# Fitting a nanobody to dihydrofolate reductase

This site on dihydrofolate reductase from Pseudomonadota posed a problem of mixed chemistry. Aliphatic and aromatic side chains lay beside basic residues and exposed loop backbone, so a binder had to cover nonpolar surface while accommodating charges and hydrogen-bonding groups.

Target sequence: MRNALIVAMSRNHVIGRNNALPWYLPGDLKYFKQATMGKPILMGRKTFDSIGRPLPGRLNLVITRDDQWEAPTGAVAEPSLESAIHRASAQAELDGAGEIMVIGGGQIYDLALPLIDRMYVTLVHDEVDGDAFFPSVDWSEWEEVGREDFQASGNNPYDYSFVVFDRKDRAK

Starting nanobody: QLQLVESGGGLVQAGGSMRLSCAASGTSTLYYTGWHRQAPGKQRELVAKIVGGTPSYDDSVKGRFTISRDNTKNTVYLQMNSLKVEDTAVYYCAAVAYFFDDEEYWGQGTQVTVSS

Predicted structure:
């Protein structure tokens, strides 16, 4: 079982602005769906609210300390990251999925990062203004194992890349 | 299911004004909305969009067109002022209801004809 995260960030590590994405990248939305489909997805309450509905075809685990919050059909509330990972891992095993997917936001990425084996990163090749950021990463601990580059086109003004990072083997 | 219905097109004299509407149904949220147009013999082009609440415009319409959204009616507008003959096209509304959703929805279009 692999713990993974998926994130889109700018060159200056912005992942959000005013509880929304500051860009519209149709190719990235398609990539996100392909990478997460059939896998449990773990997110904070603000990220869930920004999405606006449970994402179909995936167990939606919403991490919140608000025990009065009622998850809609298609989502499940969990009180902590640890309980969410436990439930996600059990479901992934039942479904034959090979990994669980943390999808944000910034606080959840920060809490989860020490436990992550793989990162699916969309790099938006520009600096943008934002108020939410991906946590600091010691990139020397990570190996790039895949990359696909795209140029701006159509209604997308940004060059971007899909990059996959695996955590390097630790001490033996 | 998100559905988009455009209205407000028609015939207008050059220098005139017109407002297009795009009524959205099947969702309470719109992450991305945009207006596109296709003139005869040309490719469809983006005219105006709203992403994360921020509008932006093609240079050919900047200062003349305004995109806006009324959240209470779940409707997106395109106010077109100082219309030119070259603005003649079929205008299409496009939207994505939720971010992390890859499905882009399109209306059937409304004809705008600007006569000299």
């Amino acid at each position: 079982m692999r713990n993974a995260l998926i994130v889109a960030m700018s060159r200056n590590h912005v992942i959000g602005r005013n509880n929304a994405l500051p860009w519209y990248l149709p190719g990235d939305l398609k990539y996100f769906k392909q990478a997460t489909m059939g896998k449990p997805i773990l997110m904070g309450r603000k990220t869930f609210d920004s999405i606006g509905r449970p994402l179909p075809g995936r167990l939606n685990l919403v991490i919140t300390r608000d025990d009065q919050w009622e998850a809609p059909t298609g989502a499940v509330a969990e009180p902590s990251l640890e309980s969410a990972i436990h439930r996600a891992s059990a479901q992934a095993e039942l479904d034959g999925a090979g990994e669980i997917m943390v999808i944000g936001g910034g606080q959840i990425y920060d809490l989860a990062l020490p436990l992550i084996d793989r990162m699916y990163v969309t790099l938006v090749h520009d600096e943008v203004d934002g108020d939410a950021f991906f946590p600091s990463v010691d990139w020397s601990e990570w190996e790039e194992v895949g990359r696909e580059d795209f140029q701006a086109s159509g209604n997308n003004p940004y060059d971007y890349s899909f990059v996959v990072f695996d955590r390097k083997d630790r001490a033996k | 299911q998100l559905q988009l219905v455009e209205s407000g097109g028609g015939l207008v004299q050059a220098g005139g004004s017109m407002r297009l509407s795009c009524a959205a149904s099947g969702t309470s949220t719109l992450y991305y909305t945009g207006w596109h147009r296709q003139a005869p013999g040309k490719q469809r082009e983006l005219v105006a969009k709203i992403v994360g609440g921020t509008p932006s415009y093609d240079d050919s319409v900047k200062g003349r067109f305004t995109i806006s959204r009324d959240n209470t009616k779940n409707t997106v507008y395109l106010q077109m002022n100082s219309l030119k003959v070259e603005d003649t096209a079929v205008y299409y509304c496009a939207a994505v209801a939720y971010f992390f959703d890859d499905e882009e929805y399109w209306g059937q279009g409304t004809q705008v004809t600007v006569s000299s």

All structures and effects on binding were computed, not measured, and reflect a structure prediction model's assessment of the interface. Residues are numbered sequentially along each chain, not by an antibody scheme.

Initially, the binder's CDR3 laid Tyr98, Phe99 and Phe100 around target Ile51, while its Asp101 and Asp102 formed salt bridges with target Arg53 and Lys33. Binder Tyr31, Tyr32, Val51, Val96 and Glu104 gathered around target Tyr24. Each variant was compared with its parent, the best design up to that point.

## V51L, F99M and F100Y

With V51L in CDR2 and F99M and F100Y in CDR3, predicted affinity increased greatly. Leu51 kept valine's contacts with target Trp23 and Tyr24. The flexible Met99 stayed against target Ser50 and Ile51 but exchanged Leu21 for Ala20, while Tyr100 added target Leu21 to its partners Phe32, Ile51 and Leu55.

Elsewhere, binder Tyr31 moved its hydrogen bond from the backbone of target Trp23 to that of Leu21 and met Ala20, and binder Glu104 settled against target Tyr24. The loops may have seated better, although this variant alone could not apportion credit. It became the parent.

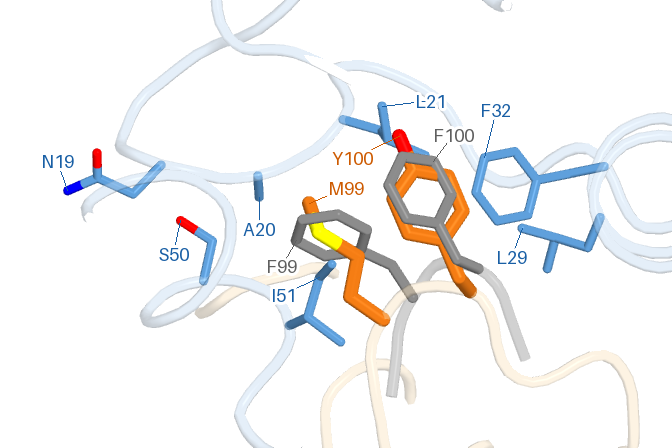
F100Y and F99M near target Ala20, Leu21, Phe32 and Ile51, with old side chains gray, new ones orange and target residues blue. Here and below, any dashes link polar atoms that lie close in one sampled model; the text goes by what most predictions agree on, which may be fewer bonds.

## T54S, Y98F and Y100W

The variant bearing T54S, Y98F and Y100W was expected to be a much weaker binder. In CDR2, Ser54 lost threonine's glancing contact with target Asn18. Phe98 retained target Arg53 but not Gly52, and Trp100 reached target Leu29 while leaving Leu55. The larger indole may have fitted poorly, but the other mutations could also have contributed.

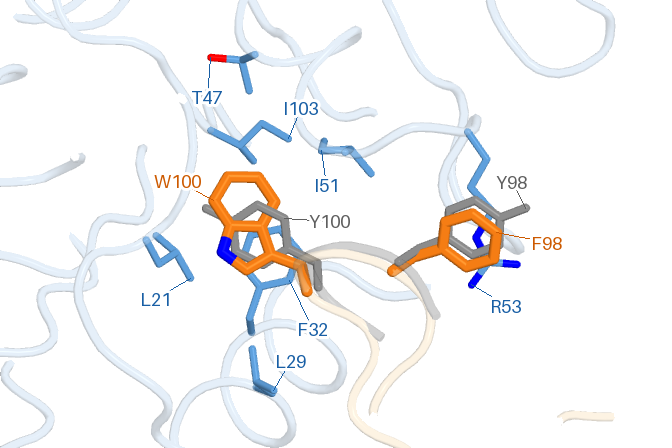
Y100W and Y98F with target Leu21, Leu29, Phe32, Ile51 and Arg53.

## T54H, Y100I and E104V

Combining T54H, Y100I and E104V made binding far less likely, by the model. The nanobody could not be placed reliably, leaving its new contacts unknown. Plausible costs were the loss of the ring at binder position 100 and of the carboxylate that had hydrogen-bonded to target Tyr24.

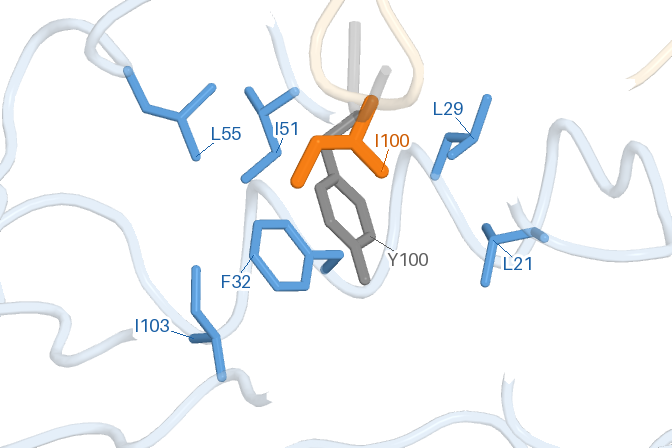
Y100I amid target Leu21, Phe32, Ile51 and Leu55.

## Y31D and Y100F

Predicted binding was sharply reduced by Y31D with Y100F, and no dependable arrangement of the complex emerged. In CDR1, a short, charged aspartate probably could not reproduce tyrosine's packing against target Ala20 or its hydrogen bond to the Leu21 backbone. The effect of removing the hydroxyl from binder Tyr100 could not be separated.

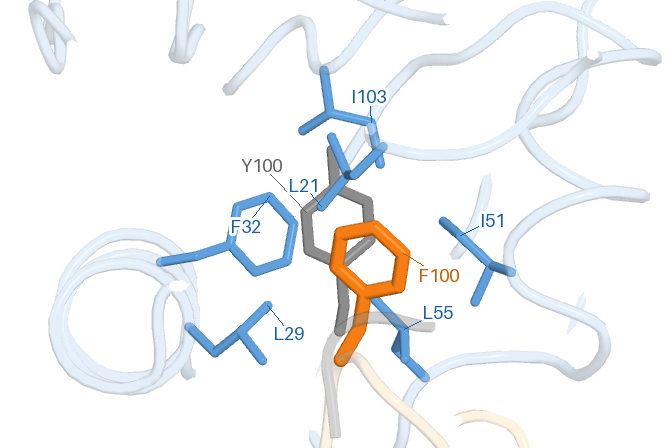
Y100F beside target Leu21, Phe32, Ile51 and Leu55.

## D102P

D102P left predicted binding essentially unchanged. Proline gave up the salt bridge to target Lys33 but still lay against the helical residues Leu29, Lys30 and Lys33, suggesting that the charge was dispensable while this surface stayed covered. The parent kept Asp102.

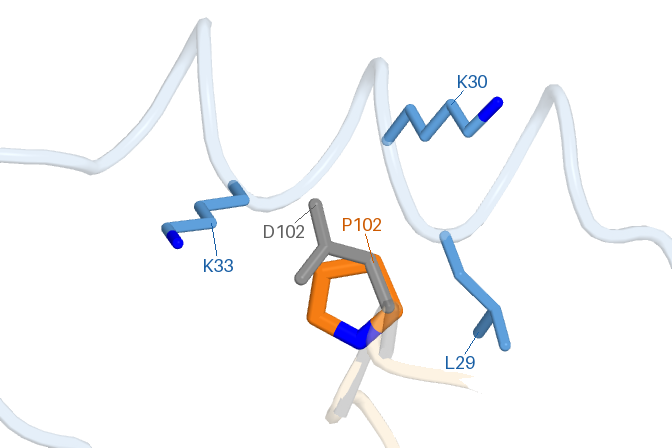
D102P alongside target Leu29, Lys30 and Lys33.

## Y31R

Y31R alone greatly decreased predicted affinity, and the binding geometry became uncertain. Arginine can donate hydrogen bonds, as tyrosine had to the target's Leu21 backbone, but its flexible, charged chain appeared to be a poor substitute for a ring beside target Ala20.

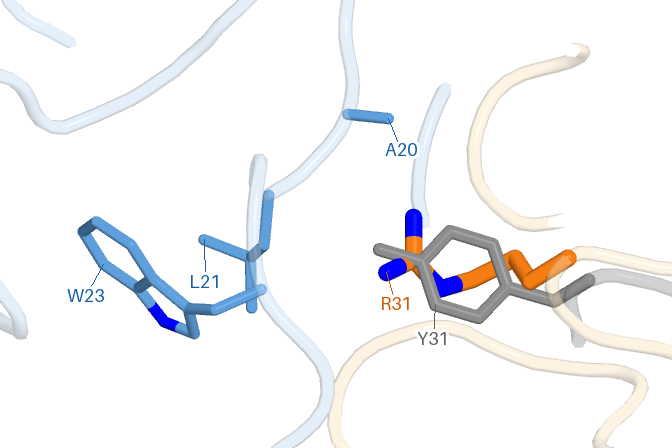
Y31R near target Ala20, Leu21 and Trp23.

## Y32I

The Y32I variant was expected to bind about as well as its parent. Isoleucine rested against target Tyr24 just as tyrosine had, so nonpolar bulk seemed sufficient at this CDR1 position. The mutation was not carried forward.

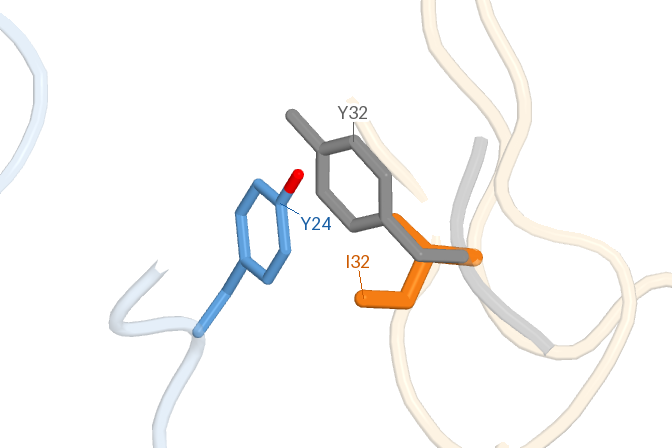
Y32I next to target Tyr24.

## Y31F and T33V

Together, Y31F and T33V were expected to enhance affinity. Phe31 relinquished the contact with target Ala20 and the backbone hydrogen bond, and instead packed against target Leu21. Neither threonine nor valine at binder position 33 touched the target consistently. Better nonpolar packing by the ring, or an indirect effect of valine on CDR1, could explain the gain. Both mutations entered the parent.

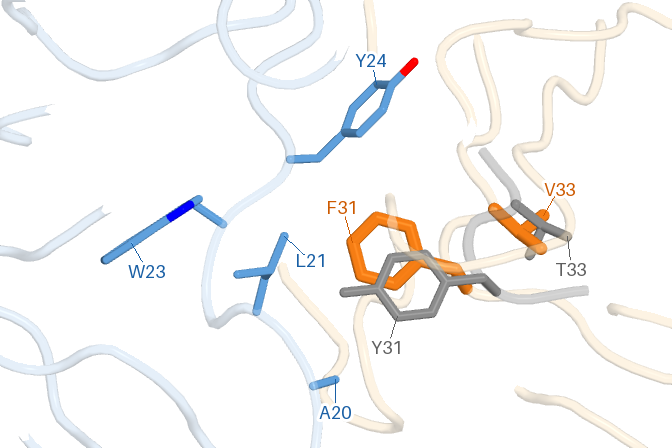
Y31F and T33V with target Ala20, Leu21, Trp23 and Tyr24.

## F31N and Y100F

Predicted affinity fell steeply with F31N and Y100F. Asn31 merely grazed target Ala20, whereas phenylalanine had covered Leu21. Phe100 kept all of tyrosine's packing partners, though binder Asp102 no longer packed against target Lys33. The contacts pointed toward position 31 without excluding a role for the Tyr100 hydroxyl.

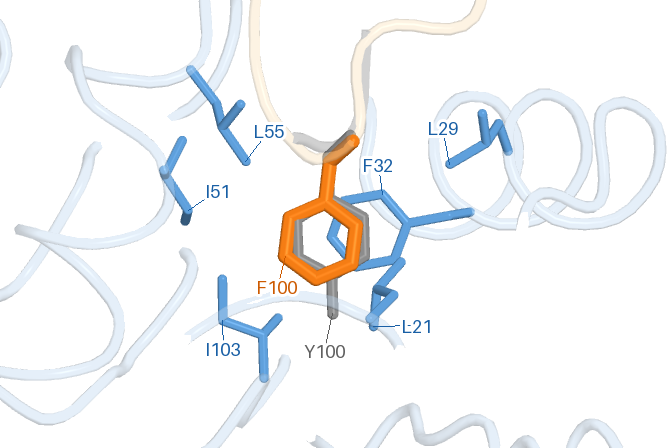
Y100F among target Leu21, Leu29, Phe32, Ile51 and Leu55.

## F31L

With F31L, the model judged the nanobody much less likely to bind and found no trustworthy placement for it. Leucine preserved hydrophobicity, so the surface around target Leu21 apparently also called for the flat shape or reach of an aromatic ring.

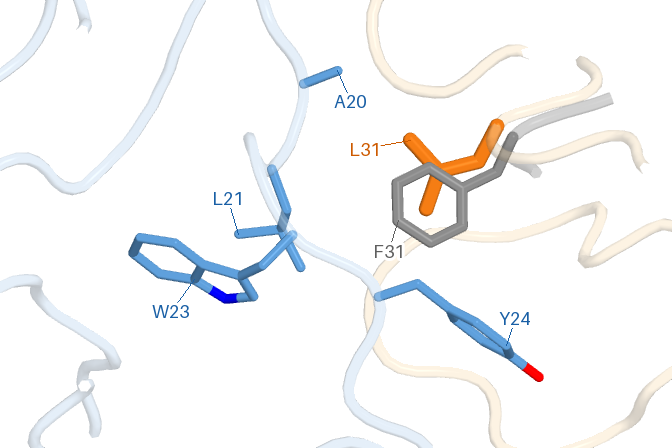
F31L beside target Ala20, Leu21, Trp23 and Tyr24.

## Y32I, Y98E and Y100L

Y32I, Y98E and Y100L jointly caused a large drop in predicted binding. The modelled complex was too uncertain to define contacts. Because Y32I had been tolerated earlier, the likelier causes were the loss of the CDR3 rings that had met target Gly52, Arg53 and the patch around Phe32.

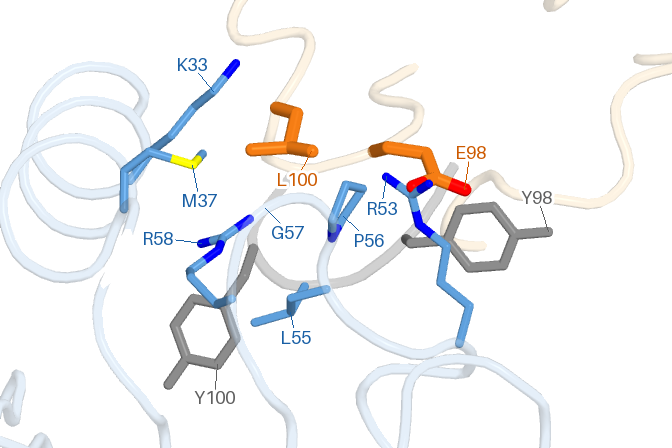
Y100L and Y98E laid onto the parent's pose, near target Lys33, Arg53, Leu55 and Arg58.

## L51V and M99F

Restoring two starting residues through L51V and M99F was expected to give a much weaker binder. Val51 lost leucine's contact with target Pro22, while Phe99 touched the same residues as methionine. Packing also disappeared between binder Tyr100, Asp102 and Glu104 and target Leu21, Lys33 and Tyr24, respectively. Either mutation might have shifted how the loops sat.

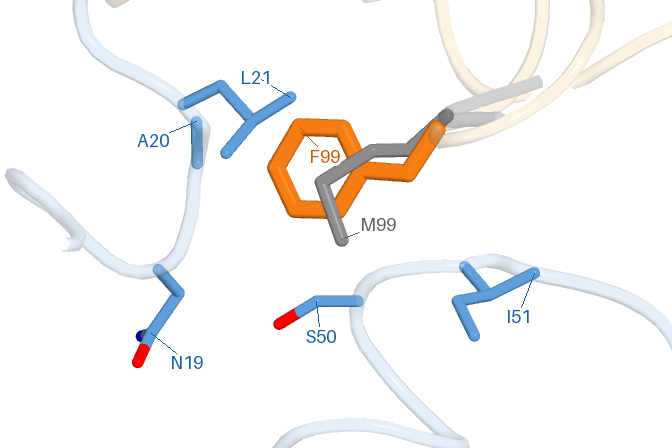
M99F with target Ala20, Leu21, Ser50 and Ile51.

## L51V

On its own, L51V improved predicted binding, and it was carried forward. Valine kept target Trp23 and Tyr24 but lost Pro22, and binder Asp102 lost its packing against target Lys33, so the contacts did not explain the gain.

This variant differed from the preceding one only at position 99, which traced that large loss to M99F. Methionine probably adapted to the space between target Leu21 and Ile51 better than a rigid ring could.

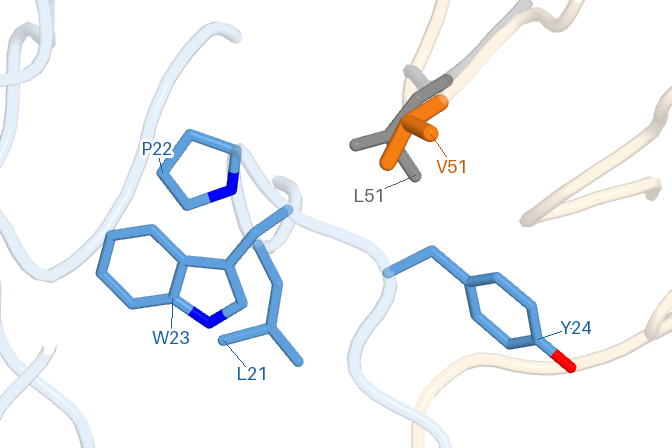
L51V near target Leu21, Pro22, Trp23 and Tyr24.

## Y98E

Y98E was expected to reduce affinity greatly. Glu98 formed a salt bridge with target Arg53, but its contact with Gly52 vanished, as did the bridge from binder Asp101 to the same arginine. The mutation seemed merely to exchange one ion pair for another while sacrificing aromatic packing.

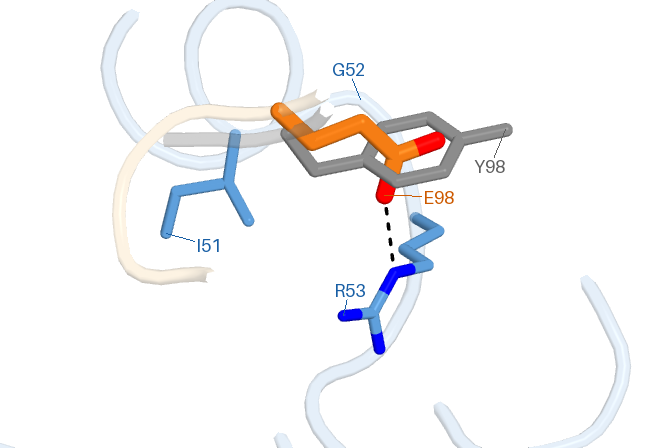
Y98E beside target Ile51, Gly52 and Arg53.

## D101P

Predicted binding was much reduced by D101P. Proline traded the salt bridge with target Arg53 for contact with Leu29. Binder Asp102 left target Leu29 and paired with Arg53, while binder Tyr100 gained packing against that leucine and a backbone hydrogen bond to the arginine. These new contacts did not compensate, perhaps because proline forced CDR3 into a less favorable shape.

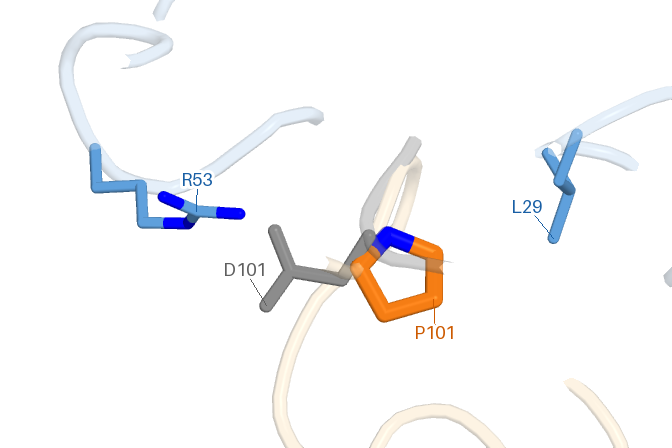
D101P with target Leu29 and Arg53.

## What the target asked of a binder

The best design was the variant made by L51V alone. It differed from the start by Y31F, T33V, F99M and F100Y, had a confidently modelled interface, and was expected to be a much stronger binder.

Final sequence: QLQLVESGGGLVQAGGSMRLSCAASGTSTLFYVGWHRQAPGKQRELVAKIVGGTPSYDDSVKGRFTISRDNTKNTVYLQMNSLKVEDTAVYYCAAVAYMYDDEEYWGQGTQVTVSS

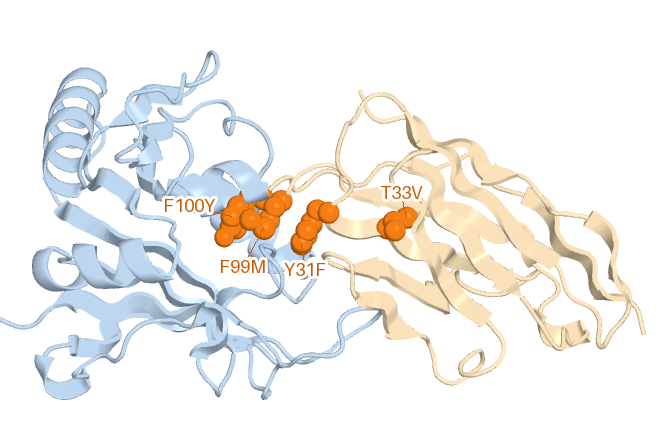
The final complex, with the target pale blue, the binder pale orange and the side chains that differ from the start as orange spheres.

The predictions favored an aromatic ring at binder position 31 against target Leu21, and methionine over phenylalanine at 99. They also favored keeping Tyr98 against target Gly52 and Arg53, with binder Asp101 supplying the salt bridge. Binder Tyr100 covered target Leu21, Phe32, Ile51 and Leu55. Every variant that replaced it fared much worse in the model, although none changed it alone.

Around target Tyr24, the predictions preferred valine to leucine at binder position 51 and accepted tyrosine or isoleucine at 32. Position 102 tolerated aspartate or proline. Binder Glu104 and Thr54 hydrogen-bonded to target Tyr24 and Arg17 in the final model, but their individual worth was untested.

The changes to avoid, by the model, were nonaromatic residues at binder position 31, phenylalanine at 99, a competing acid at 98 and proline at 101.